# Substitution analysis of a nanobody designed against primosomal replication protein N

The target was primosomal replication protein N from a Burkholderiales bacterium.

Target sequence: MNRMSMSGKLIGADALRHTPAGVPLVNRRLRHVSDQMEAGVARRVECEIEVIALADQAMRLSTVADGESVRLSGFLANRSRASSHIVLHVNAIDTE

Starting nanobody sequence (numbered sequentially, not by an antibody scheme): QVQLVESGGGLVQAGGSLRLSCAASGSFLSILVMGWYRQAPGKQREVVATSFGRNVAYYADSVKGRFTISRDNDKNTVDLQMNNLKPEDTADYYCRAVVRSWSGTSLGYWGQGTQVTVSS

All structures and effects described here were predicted computationally, and none was measured in an experiment.

1. Changing the nanobody's asparagine 55 to glycine, in CDR2, was expected to enhance affinity over the starting design. Neither residue made a lasting contact with the target, so the contacts did not explain the gain. This mutant became the reference, the best design so far and the basis for further substitution.

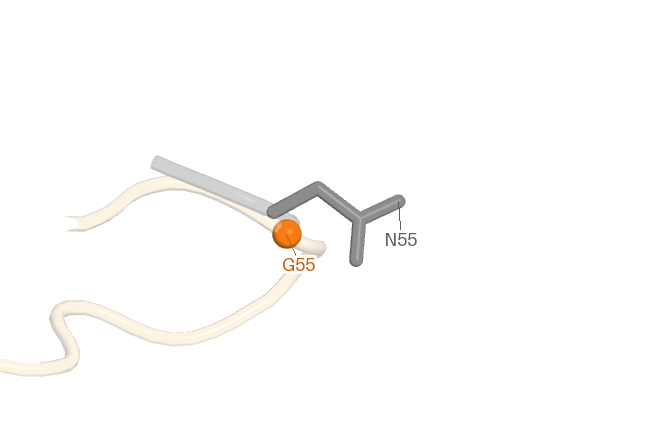
Asparagine 55 (gray) to glycine (orange), with no target residue (blue in close-ups) near enough to be drawn. Throughout, dashed lines are the polar contacts of just the one model drawn; the discussion ignores those that don't recur across predictions.

2. The substitution of glycine 53 to glutamate, also in CDR2, was expected to reduce affinity. Gly53 had no stable contact, and Glu53 only grazed the target's Ala15, perhaps bringing a charge to the interface without a partner. The reference was kept.

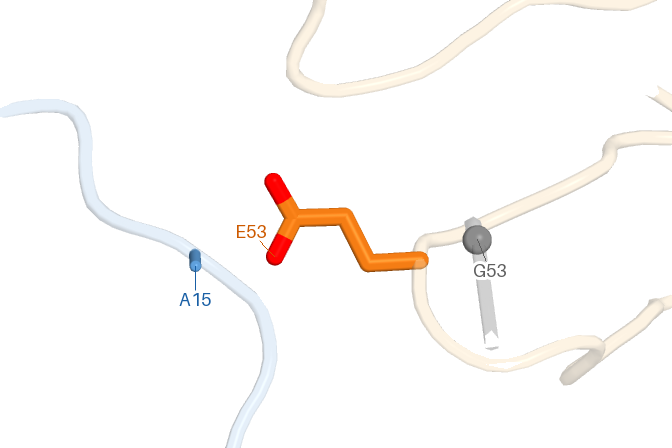
Glycine 53 to glutamate, beside target Ala15.

3. Changing arginine 96 to lysine, in CDR3, was expected to reduce affinity greatly. Lysine preserved the hydrogen bond to the backbone of target Thr63 but lost the salt bridge with target Glu68, and new packing of nanobody Ser106 against target Asp66 did not compensate. Arg96 was retained; its broad guanidinium group probably reached both partners where a single amine could not.

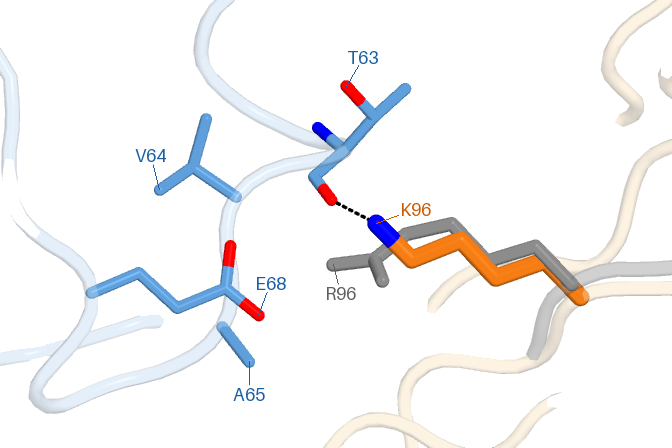
Arginine 96 to lysine, with target Thr63, Val64, Ala65 and Glu68.

4. The CDR3 substitution of serine 106 to glycine was expected to enhance affinity. Serine's side-chain hydrogen bonds to target Asp66 disappeared, but glycine still bonded to that residue through its main chain and added a backbone-to-backbone bond. Nanobody Leu32 gained packing against target Ala13 and Asp14, and nanobody Val33 replaced Val98 against target Thr63. Removing the side chain may have let CDR1 settle closer. This mutant became the reference.

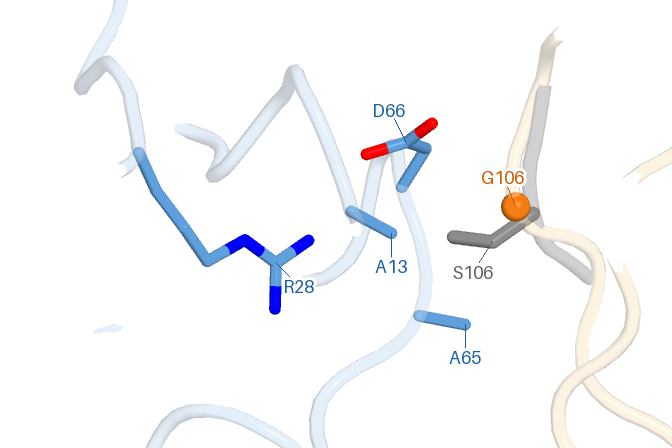
Serine 106 to glycine, with target Ala13, Arg28, Ala65 and Asp66.

5. Glycine 53 to glutamate, repeated on the new reference, was expected to reduce affinity sharply. The mutant could not be placed reliably on the target and was discarded. Since Gly53 had no persistent contact to lose, the contacts left the cause open.

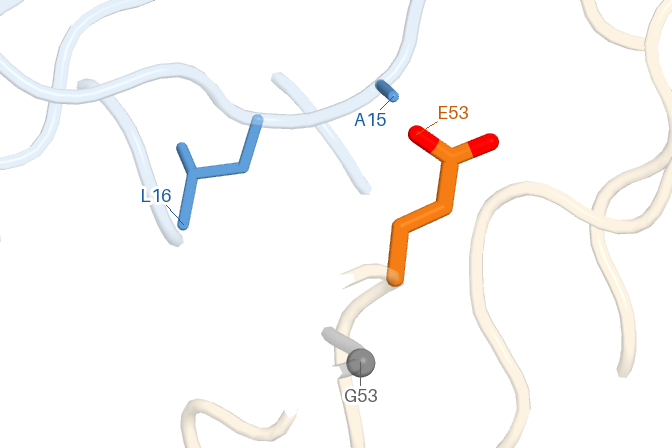
Glycine 53 to glutamate, overlaid on the reference pose near target Ala15 and Leu16.

6. For glycine 106 to arginine, a large reduction in affinity was expected. Gly106 had bonded to target Asp66 through its backbone, whereas the mutant's binding mode was uncertain. A long side chain may have crowded this close approach, and the reference stood.

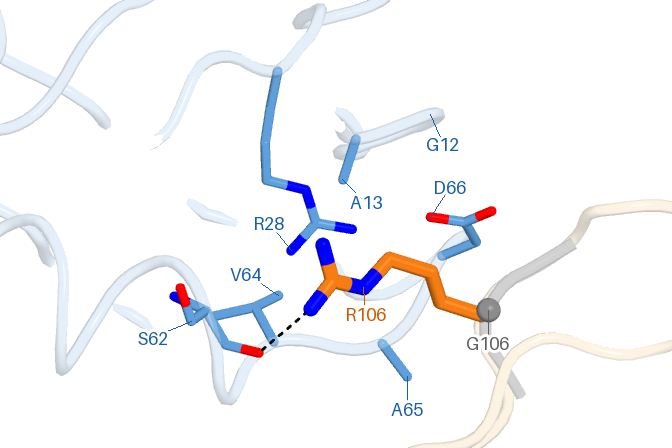
Glycine 106 to arginine, with target residues including Ala13, Arg28 and Asp66.

7. Changing glycine 106 to threonine was also expected to reduce affinity greatly. Threonine packed against target Ala13 and Asp66 and formed hydrogen bonds like those of the original serine. However, the backbone-to-backbone bond vanished, nanobody Leu32 left target Ala13 and Asp14, and nanobody Thr105 left Asp66. The local gains apparently cost more than they returned, and glycine was kept.

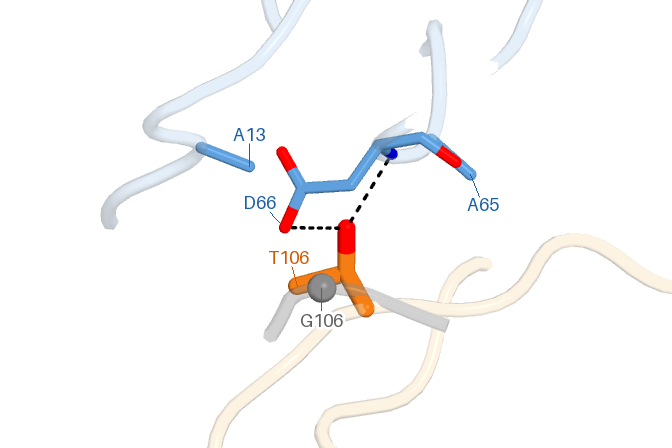
Glycine 106 to threonine, with target Ala13, Ala65 and Asp66.

8. In CDR1, leucine 32 to arginine was expected to reduce affinity substantially. Leucine had lain across target Ala13, Asp14 and Ala15, while the mutant had no dependable pose. This alanine-rich stretch plausibly suited leucine better than a long, charged side chain. The reference was unchanged.

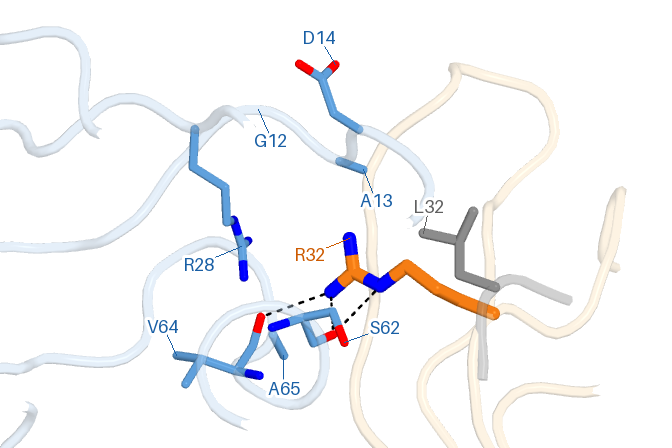
Leucine 32 to arginine, with target residues including Ala13, Asp14 and Arg28.

9. Arginine 96 to isoleucine brought a steep fall in expected affinity and was not adopted. The modelled complex was too uncertain to assign contacts, but a hydrocarbon side chain could supply neither the hydrogen bond to target Thr63 nor the salt bridge to target Glu68.

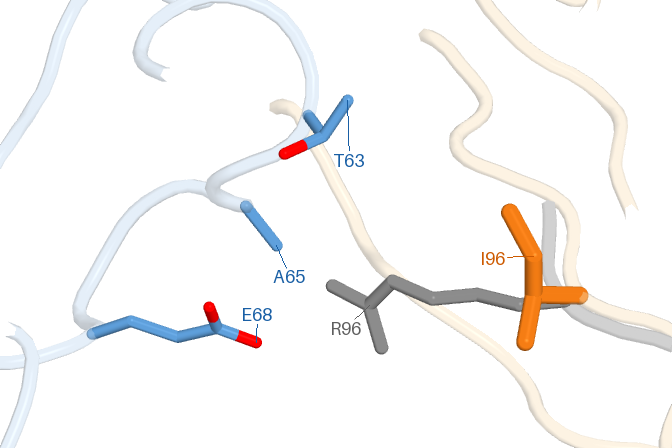
Arginine 96 to isoleucine, overlaid on the reference pose near target Thr63, Ala65 and Glu68.

10. Changing glycine 106 to leucine was expected to reduce affinity greatly. No trustworthy pose showed whether the backbone bonds to target Asp66 survived. Charged, polar and nonpolar replacements had now all been set aside, which suggested that bulk was the obstacle.

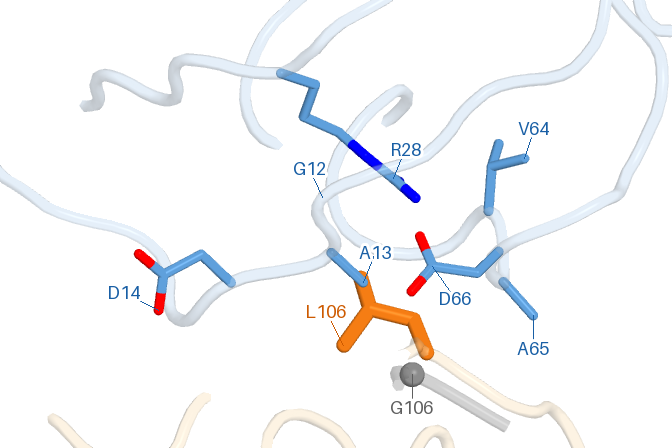
Glycine 106 to leucine, overlaid on the reference pose near target Ala13, Arg28 and Asp66.

11. Leucine 32 to isoleucine was expected to reduce affinity sharply. The mutant's placement was unresolved, so its contacts could not be compared with leucine's packing on target Ala13 to Ala15. Because the two residues are isomers, shape seemed to matter beyond hydrophobicity alone. Leu32 remained.

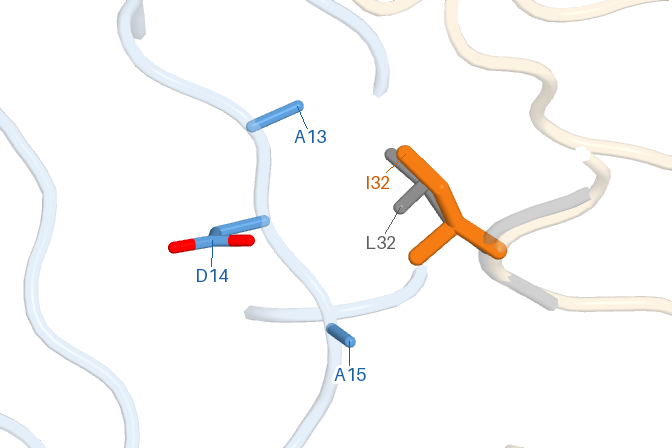
Leucine 32 to isoleucine, with target Ala13, Asp14 and Ala15.

12. Changing valine 33 to asparagine, in CDR1, was expected to enhance affinity. Asparagine maintained valine's packing against target Thr63 and added a hydrogen bond to the backbone of target Ser62, probably satisfying a polar group that valine could not. Nanobody Thr50 and Val98 also gained contact with Thr63, and nanobody Tyr58 with target Asp56, although Val98 lost target Ala65. This mutant became the reference.

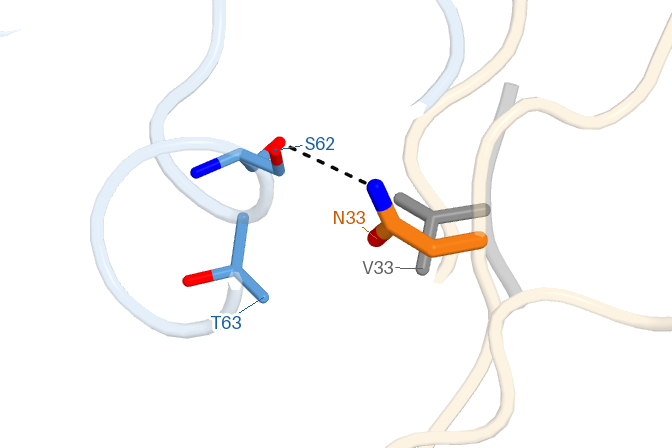
Valine 33 to asparagine, with target Ser62 and Thr63.

13. Changing valine 98 to asparagine, in CDR3, was expected to reduce affinity. Asn98 still rested against target Thr63 and added a hydrogen bond to its backbone, but nanobody Asn33 lost its packing there. With nanobody Arg96 already bonded to that backbone, the extra bond may not have repaid the cost of desolvating an amide. Valine was retained.

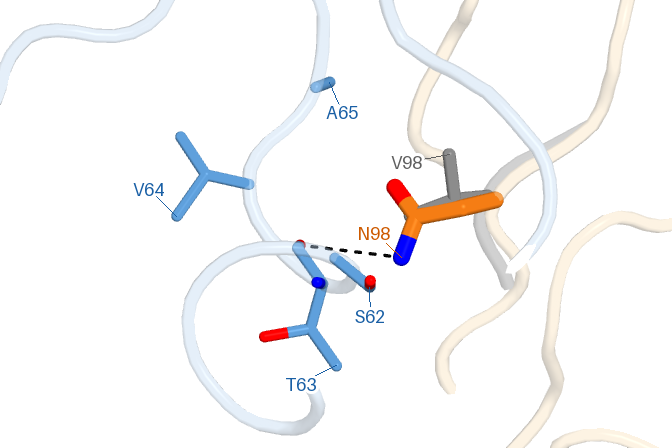
Valine 98 to asparagine, with target Ser62 through Ala65.

14. Glycine 106 to threonine, now alongside Asn33, was again expected to reduce affinity greatly. Threonine touched target Ala13 and exchanged the backbone-to-backbone bond with target Asp66 for side-chain bonds. Nanobody Leu32 lost all its packing on target Ala13 to Ala15, consistent with competition for space. The reference stood.

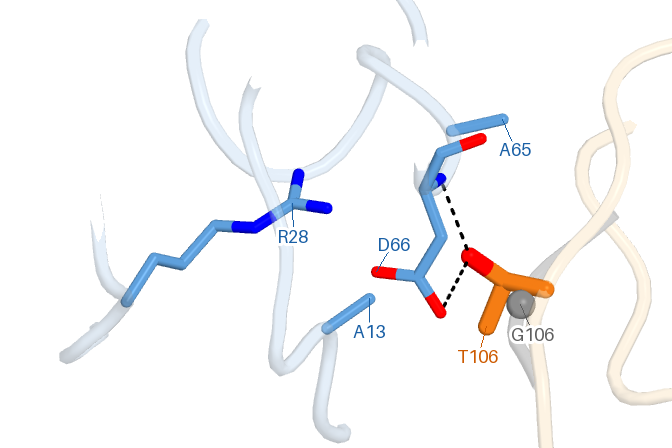
Glycine 106 to threonine, with target Ala13, Arg28, Ala65 and Asp66.

15. For tyrosine 58 to asparagine, in CDR2, a large reduction in affinity was expected. Tyrosine had packed against Asp56 and Met59 on the target's helix, a surface that a short amide probably could not cover. The mutant had no reliable pose to confirm this and was dropped.

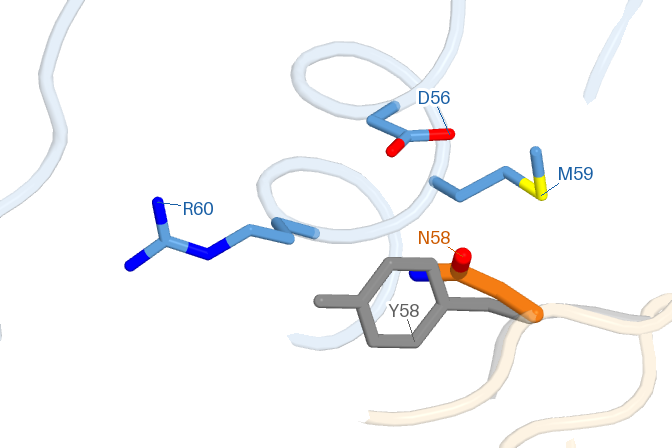
Tyrosine 58 to asparagine, overlaid on the reference pose near target Asp56, Met59 and Arg60.

16. Glycine 106 to arginine, repeated alongside Asn33, was expected to reduce affinity greatly. Arginine kept the backbone bonds to target Asp66 and bonded to the backbones of target Asp14 and Ser62, while nanobody Tyr58 and Arg100 gained contacts with target Arg60 and Ala13, respectively. Yet Arg106 lay near the positive charge of target Arg28, and nanobody Leu32 again lost its packing. These costs apparently prevailed, and Gly106 stayed.

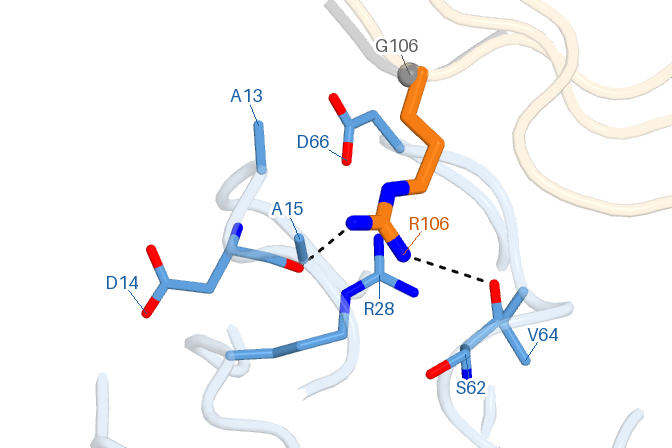
Glycine 106 to arginine, with target residues including Asp14, Arg28, Ser62 and Asp66.

The best design was mutant 12, which combined asparagine 55 to glycine, serine 106 to glycine and valine 33 to asparagine. Together these were expected to enhance affinity greatly over the starting nanobody, and the interface was modelled with confidence.

Final nanobody sequence: QVQLVESGGGLVQAGGSLRLSCAASGSFLSILNMGWYRQAPGKQREVVATSFGRGVAYYADSVKGRFTISRDNDKNTVDLQMNNLKPEDTADYYCRAVVRSWSGTGLGYWGQGTQVTVSS

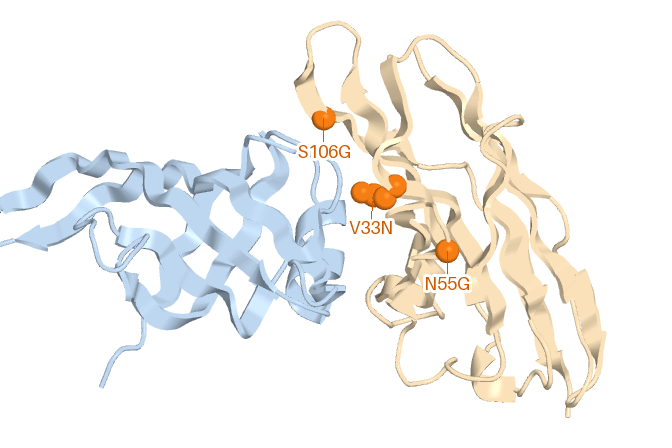
The final complex, with the target pale blue, the nanobody pale orange and the side chains that differ from the start as orange spheres.

Overall, the predictions favored a binder that engaged the target's helix and the adjoining loops together. At the helix they favored aromatic packing, with nanobody Tyr58 on target Asp56 and Met59, and the unvaried Phe52 on Met59, Thr63 and nearby Leu16. Around target Thr63, the preferred nanobody residues were an asparagine at 33 to bond with the backbone of target Ser62, a nonpolar valine at 98, and an arginine at 96 to link the Thr63 backbone with target Glu68. At the loops, they favored leucine at 32 across target Ala13 to Ala15 and glycine at 106 against target Asp66, supported by the salt bridge from nanobody Arg100 to target Asp14 and by nanobody Thr105 on Asp66. Glycine was also preferred at nanobody positions 53 and 55, for reasons the contacts did not reveal.

The predictions argued against a side chain at 106, glutamate at 53, a small polar residue at 58, and even conservative replacements of Leu32 or Arg96. They favored added hydrogen bonds only where the main packing contacts nearby survived.